Scientist: An isoleucine on a strand of our target, a peptidase, meets both a strand and a helix of a 90-residue minibinder.

The target sequence is: MPLVFRVSTRHSGARRFVRVTVYDTIEELRNAAHRYTRRLGTYQTGEFDQAYGVTHSFQRILIGADGEEQIPEGPTAAHIRLCQGRLGTSVVAHEATHAAMAIYDQDCLKKLGPVHEDMDREEVLCYLVGDLAARIVNLLYKYGCYDDVEM

The starting binder is: NNQTLFLPKGVSPKTGLLGLISFMIKYFKNEKIKKLLKKILEIVENAKDEDISDKDKLKMGDLFFEIRKIDPSFKKEVNKVQEKYEKKYN

Structure prediction before any mutation:
């Protein structure tokens, strides 16, 4: 049964959530990712054959005249799919980077964007990556995903 | 009077809105809100470009504003609907 949790970050100027699912096997991860892209109509044969992690994300769209003055909270910005036994630093950082880029695209790229006046765009992305990766690793430790694995 | 929505990445705005608005119509119980959402869906269906035109976005924004007049909690409910919609894909 997969472990599911959420983390959040505010480094983009808005509170954004990332869902994390840790599957028991790589096959379960890849099948879940495959069902997602089939439902979207974007499936490509073999797209996950080499994947040890998969991140799916959302884009923000504004309906109406001008941009909103305040960026509202929204649903989960990205979903990271991980697998037991494959939770090394490289995989977690890789997927956290995908999620951070999605949040950056939503809040910072068009920005046009929010809020960290004293920080250039590169530093915003760096803080997003670091915050997400750290929060994910901390919860993976808390949930015992590293208990029987050599570091 | 703007409405922020969140769509799956990797599909066009038109494709993403068709899916989300259709799901919202099933979710909301109020018949006046359903009628307005159906008008929004019709604008998206008839859009010529995969990126919805600014003129169409203005029309849709006015319709979302009418919905919010009927139900001031609509913005909160949209967040719940989008969470349920995201879960449906997972």

How do they fit together?

Colleague: Every structure and binding outcome here is computed, not measured. That isoleucine is the target's Ile63. Binder residues 3 to 9 pair backbone to backbone with the target stretch from Ser57 to Ile63. The binder's third helix covers Ile63, while its fourth helix reaches the target's Pro75, several arginines and the helix bearing Tyr36.

Scientist: The first round changes binder asparagine 90 to aspartate. Would you keep it or drop it?

Colleague: Either way; predicted binding hardly shifts. This terminal residue trades a hydrogen bond and packing with target His79 for a salt bridge with target Arg81, apparently an even exchange. The starting design remains our baseline, the best design so far.

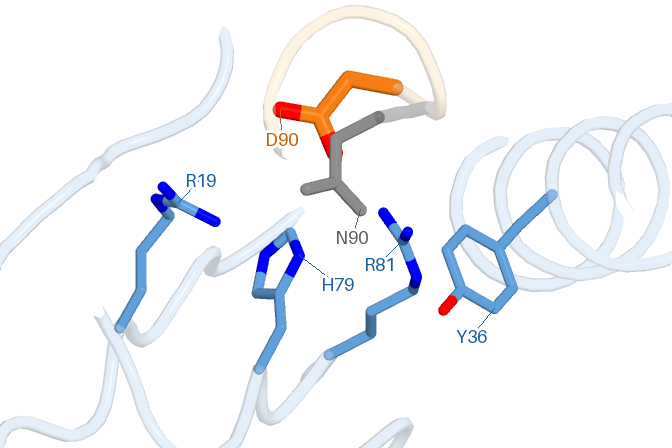
Binder asparagine 90 (gray) to aspartate (orange), with target residues including His79 and Arg81 in blue. In every panel, a dashed line is a polar contact in that particular model; the discussion ignores those that don't recur across predictions.

Scientist: Is binder asparagine 2 to serine a gain, a loss or neutral?

Colleague: Neutral, by prediction. Asparagine touches the target's Leu62 and Gly64 and hydrogen-bonds to its Ala65 backbone. Serine keeps only Leu62, and two packing contacts elsewhere disappear, which suggests some slack in the interface. The baseline stays.

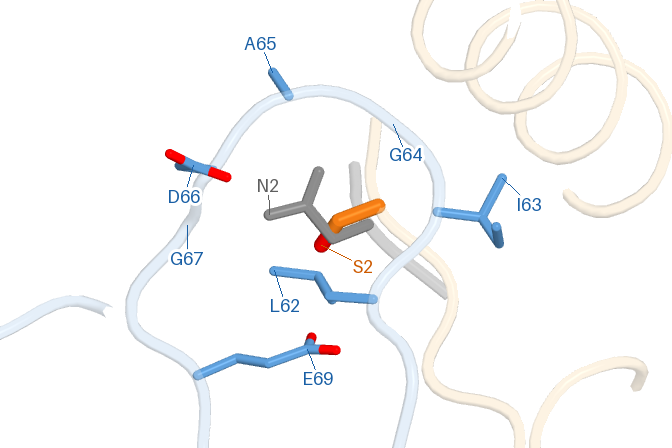
Binder asparagine 2 to serine, beside target Leu62, Gly64 and Ala65.

Scientist: Weaker or stronger: the binder with phenylalanine 6 to tryptophan?

Colleague: Neither, as modelled, so phenylalanine stays. On the binder's strand, both rings lie against target Arg60, Gly74 and Pro75. Tryptophan exchanges target Arg16 for Phe58 and hydrogen-bonds to target Gln106, which phenylalanine simply touches. The site seems to accept either aromatic ring.

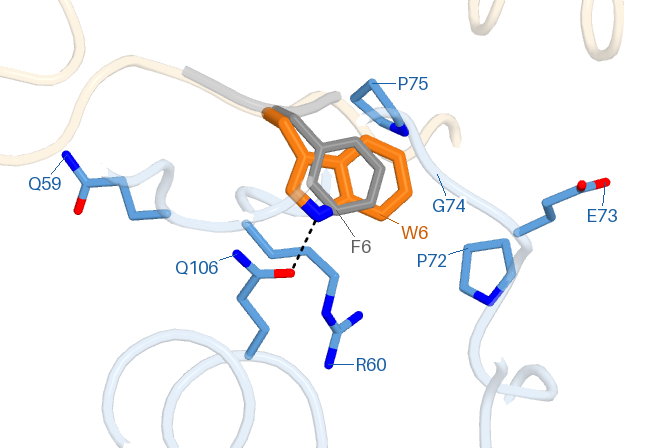
Binder phenylalanine 6 to tryptophan, among target Arg60, Pro75 and Gln106.

Scientist: Is the binder worse than the baseline after asparagine 90 to serine?

Colleague: No, it is predicted to bind better, and becomes the baseline. Serine gives up the hydrogen bond to target His79 and only grazes that residue and Arg81. Binder Glu83 gains a hydrogen bond to target Thr76, but that also appears with the tryptophan replacement, without benefit. The contacts leave this gain unexplained.

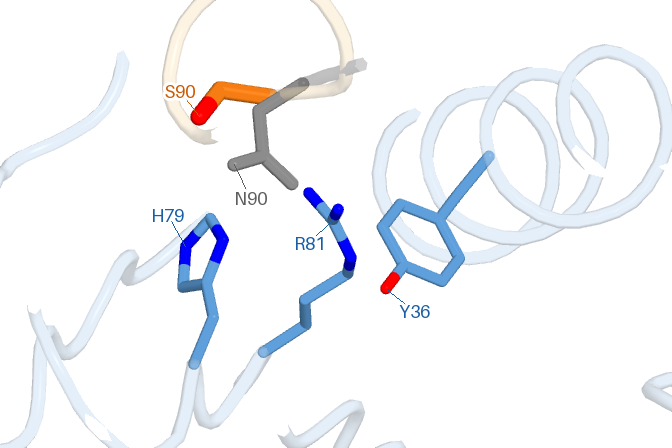
Binder asparagine 90 to serine, near target Tyr36, His79 and Arg81.

Scientist: How does binder glutamine 82 to glycine compare with this new baseline?

Colleague: Its predicted affinity falls short. The fourth-helix glutamine rests on target Pro75, whereas glycine makes no lasting contact. Binder Phe6 also leaves target Phe58, and binder Asp54 approaches the like-charged target Asp66. Glutamine may help seat the helix, and glycine generally makes helices less stable.

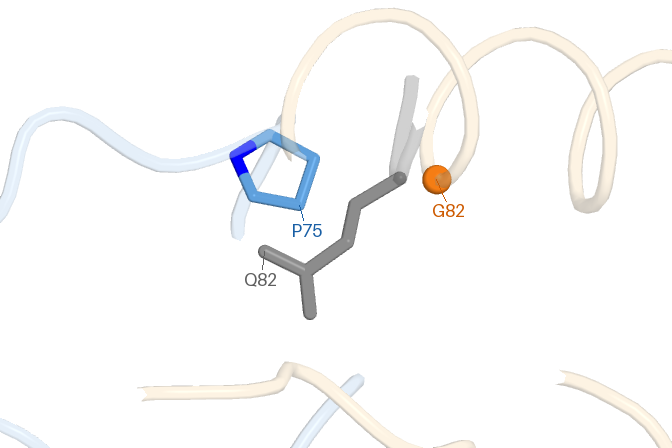
Binder glutamine 82 to glycine, beside target Pro75.

Scientist: Is binding lower or higher after binder glutamine 3 to isoleucine?

Colleague: Lower, in the prediction. This strand position keeps its backbone hydrogen bond with target Ile63 and adds packing there, with more appearing elsewhere. However, binder Glu83 loses its bonds to the side chains of target Arg6 and Thr76, and binder Phe6 loses target Phe58. Those losses may outweigh the added packing.

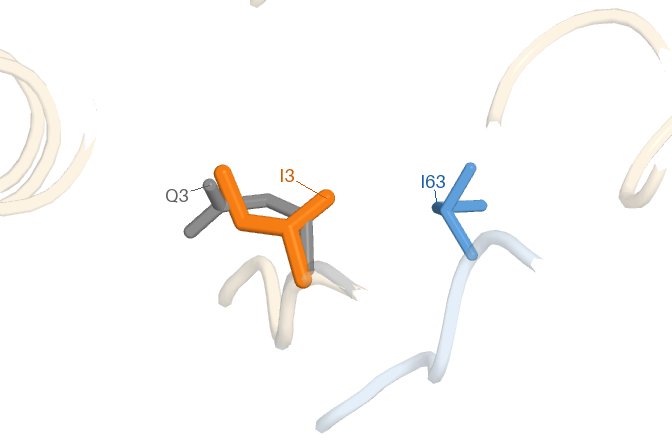
Binder glutamine 3 to isoleucine, beside target Ile63.

Scientist: Would you keep or drop binder lysine 88 to glutamine?

Colleague: Drop it; computed binding suffers. Both residues hydrogen-bond through their backbone from the fourth helix to target Arg39, and glutamine adds another hydrogen bond and packing there. The contacts don't account for the loss, and show that more contacts need not mean a better design.

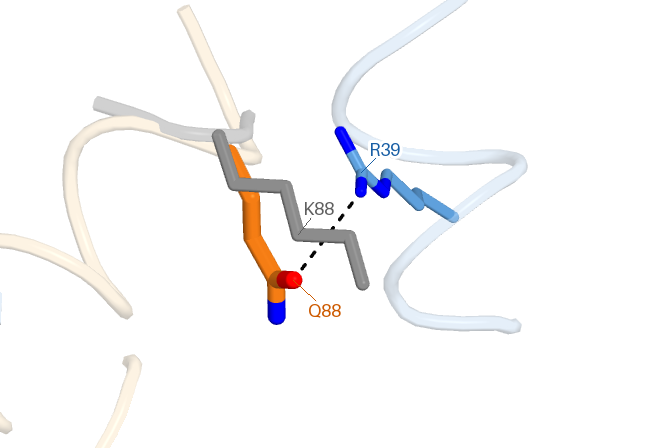
Binder lysine 88 to glutamine, beside target Arg39.

Scientist: How would you label binder phenylalanine 6 to aspartate: gain, loss or neutral?

Colleague: A large predicted loss. In the baseline, the ring nestles among target Phe58, Arg60, Gly74, Pro75 and Gln106. With aspartate, the binder cannot be placed reliably, so its contacts are unknown. A small charged group probably cannot replace a broad aromatic surface, even with an arginine nearby.

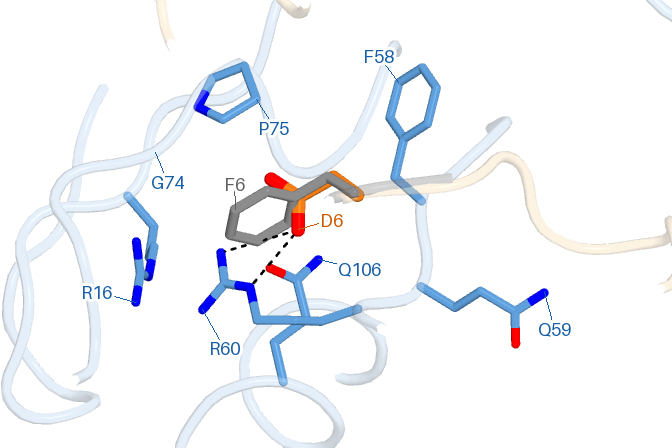
Binder phenylalanine 6 to aspartate, with target Phe58, Arg60, Pro75 and Gln106.

Scientist: Does glutamine 3 to methionine make the binder weaker or stronger?

Colleague: Weaker, as computed. The backbone hydrogen bond with target Ile63 survives, and binder Lys57 gains contact with target Ile61, so the contacts offer no clear cause. With two hydrophobic replacements faring worse, this position may prefer a polar side chain.

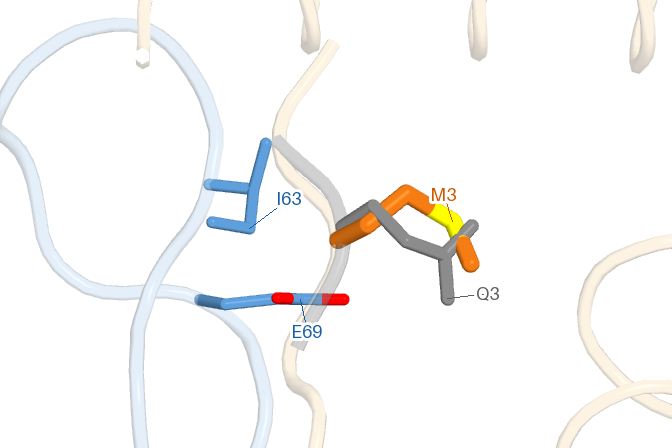
Binder glutamine 3 to methionine, near target Ile63 and Glu69.

Scientist: Does binder glutamate 83 to aspartate leave us worse off than the baseline?

Colleague: Yes, it is expected to bind worse. From the fourth helix, glutamate forms salt bridges with target Arg6 and Arg19. Aspartate retains the contacts with target Pro75 and Thr76 but loses both bridges. The charge is unchanged, so being one carbon shorter is the likely problem.

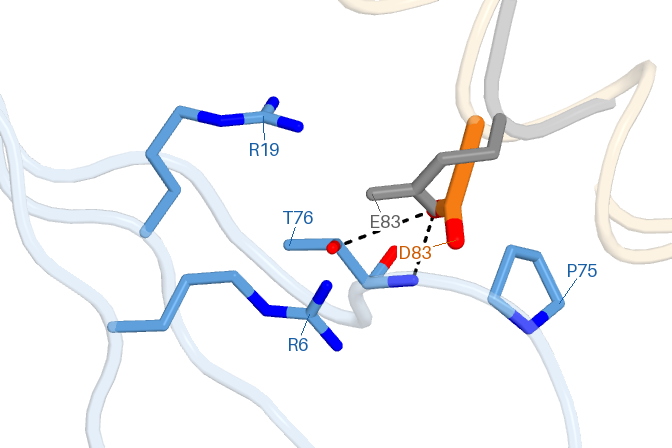
Binder glutamate 83 to aspartate, with target Arg6, Arg19, Pro75 and Thr76.

Scientist: Where does binder glutamine 82 to isoleucine stand against the baseline?

Colleague: Below it in modelled affinity. Isoleucine still touches target Pro75, but the neighbouring binder Glu83 loses its salt bridge with target Arg6. Taken with the glycine round, this suggests that glutamine does more than cover the proline, perhaps by supporting the helix better than either replacement.

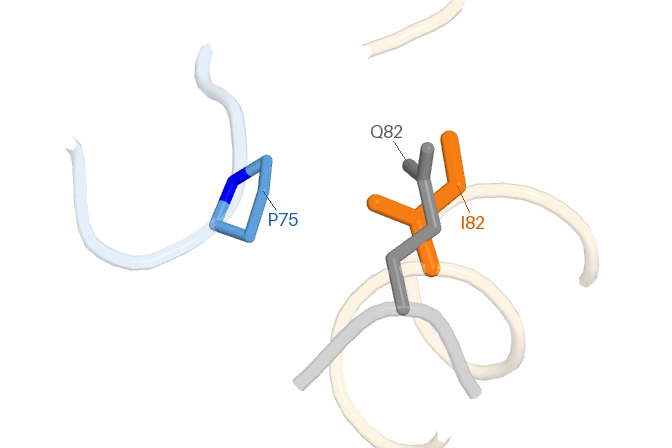
Binder glutamine 82 to isoleucine, beside target Pro75.

Scientist: With binder lysine 9 to glutamine, is binding lower or higher?

Colleague: Predicted binding is lower. This loop residue keeps its backbone pairing with target Ser57, but neutral glutamine cannot form lysine's salt bridge with target Asp105. That plausibly explains the loss, although binder Phe6 also loses touch with target Phe58.

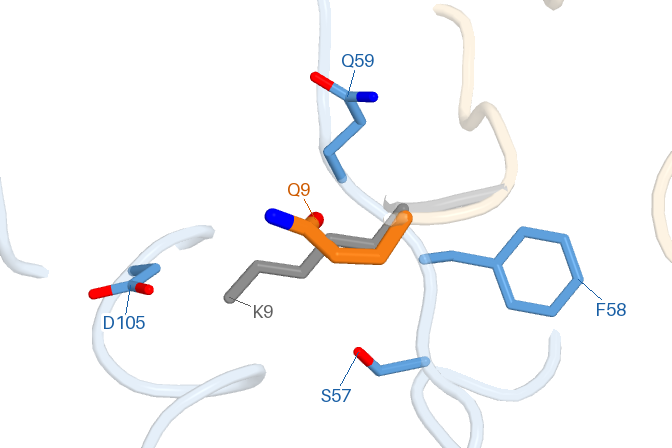
Binder lysine 9 to glutamine, near target Ser57, Phe58 and Asp105.

Scientist: Keep or drop binder tyrosine 89 to leucine?

Colleague: Keep it; predicted binding improves, and it joins Ser90 in the baseline. At the end of the fourth helix, tyrosine lies against target Tyr36 and Arg39, with a backbone hydrogen bond to target Arg81. Leucine lies against target Tyr36 and Leu40, and its backbone bonds to Arg39 instead. The smaller hydrophobic side chain may fit this face of the target helix more snugly.

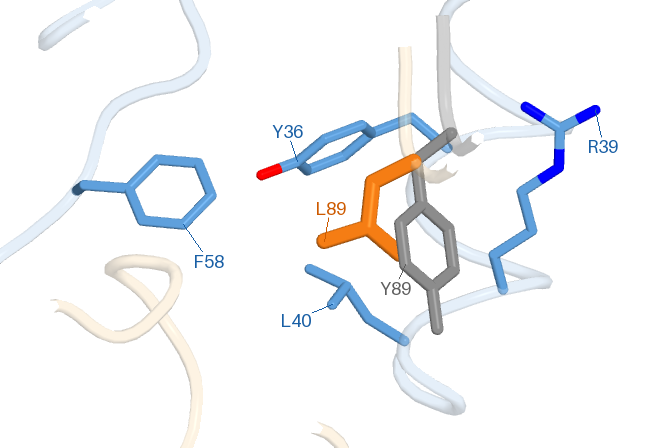
Binder tyrosine 89 to leucine, with target Tyr36, Arg39 and Leu40.

Scientist: Gain, loss or neutral for binder phenylalanine 64 to tyrosine?

Colleague: Neutral in the prediction, so the baseline holds. Either ring reaches from the third helix to target Ile63, and the added hydroxyl seems to offer little. A new backbone hydrogen bond between binder Asn1 and target Ala65 brings no evident benefit.

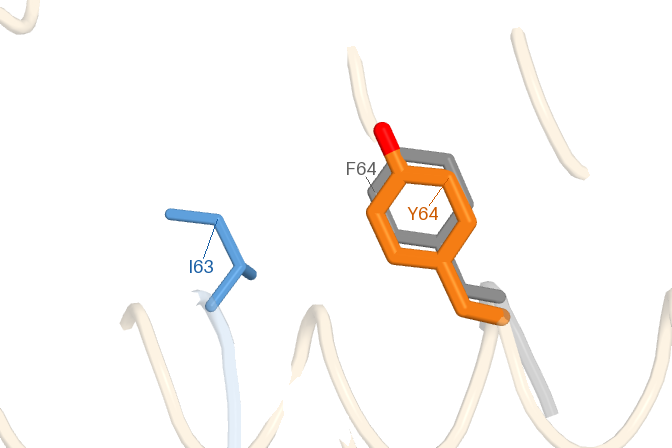
Binder phenylalanine 64 to tyrosine, beside target Ile63.

Scientist: Weaker or stronger with binder glycine 61 to glutamine?

Colleague: Neither, as computed, and glycine stays. This third-helix glycine only brushes target Ile63 and Gly64. Glutamine settles against Gly64, but binder Lys57 loses its backbone hydrogen bond there and binder Leu58 leaves target Ala65. The changes may cancel.

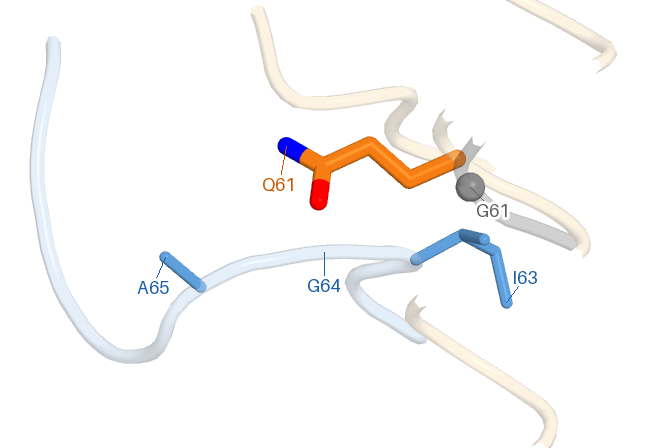
Binder glycine 61 to glutamine, near target Ile63, Gly64 and Ala65.

Scientist: Is the binder worse than the baseline after glutamate 86 to aspartate?

Colleague: Yes, its modelled binding is worse. This fourth-helix position keeps its salt bridge with target Arg19 and contact with target Phe58, but no longer reaches target Pro75 or Thr76. Among other shifts, binder Ser90 loses a backbone hydrogen bond to target Arg81. Glutamate's length seems useful for packing even when the charge pairing survives.

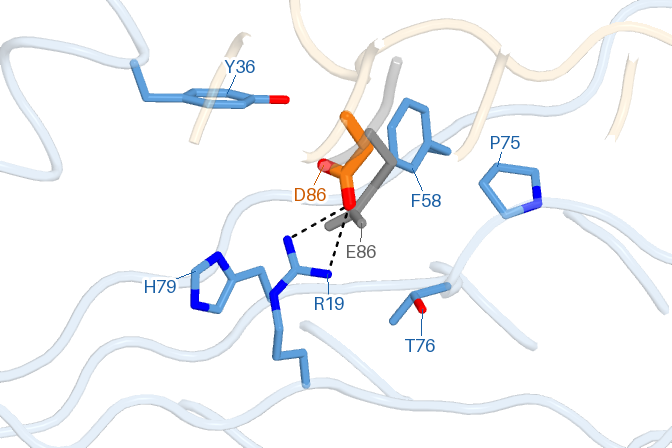
Binder glutamate 86 to aspartate, with target Arg19, Phe58, Pro75 and Thr76.

Scientist: Which design comes out best overall?

Colleague: The binder carrying asparagine 90 to serine and tyrosine 89 to leucine. It is predicted to bind far better than the starting design, with a confidently modelled interface.

Its sequence is: NNQTLFLPKGVSPKTGLLGLISFMIKYFKNEKIKKLLKKILEIVENAKDEDISDKDKLKMGDLFFEIRKIDPSFKKEVNKVQEKYEKKLS

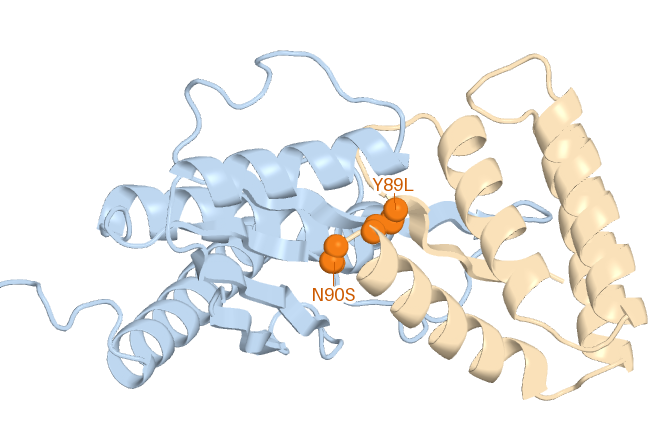
The final complex, with the target pale blue, the binder pale orange, and binder Leu89 and Ser90 as orange spheres.

Scientist: What does this target want from a binder?

Colleague: The predictions favor a binder strand paired along target Ser57 to Ile63, with an aromatic ring at binder position 6, glutamine at 3, and lysine at 9 facing target Asp105. Either phenylalanine or tyrosine at binder position 64 can cover target Ile63.

On the binder's fourth helix, they favor glutamine at 82 and glutamates at 83 and 86, long enough between them to reach target Arg6, Arg19 and the Pro75 loop. Leucine at binder position 89 suits target Tyr36 and Leu40, followed by a small serine at 90.

Above all, the predictions argue against aspartate in place of the binder's ring at 6. They also disfavor shortening those glutamates, putting glutamine at 9 or 88, using isoleucine or methionine at 3, and placing glycine or isoleucine at 82.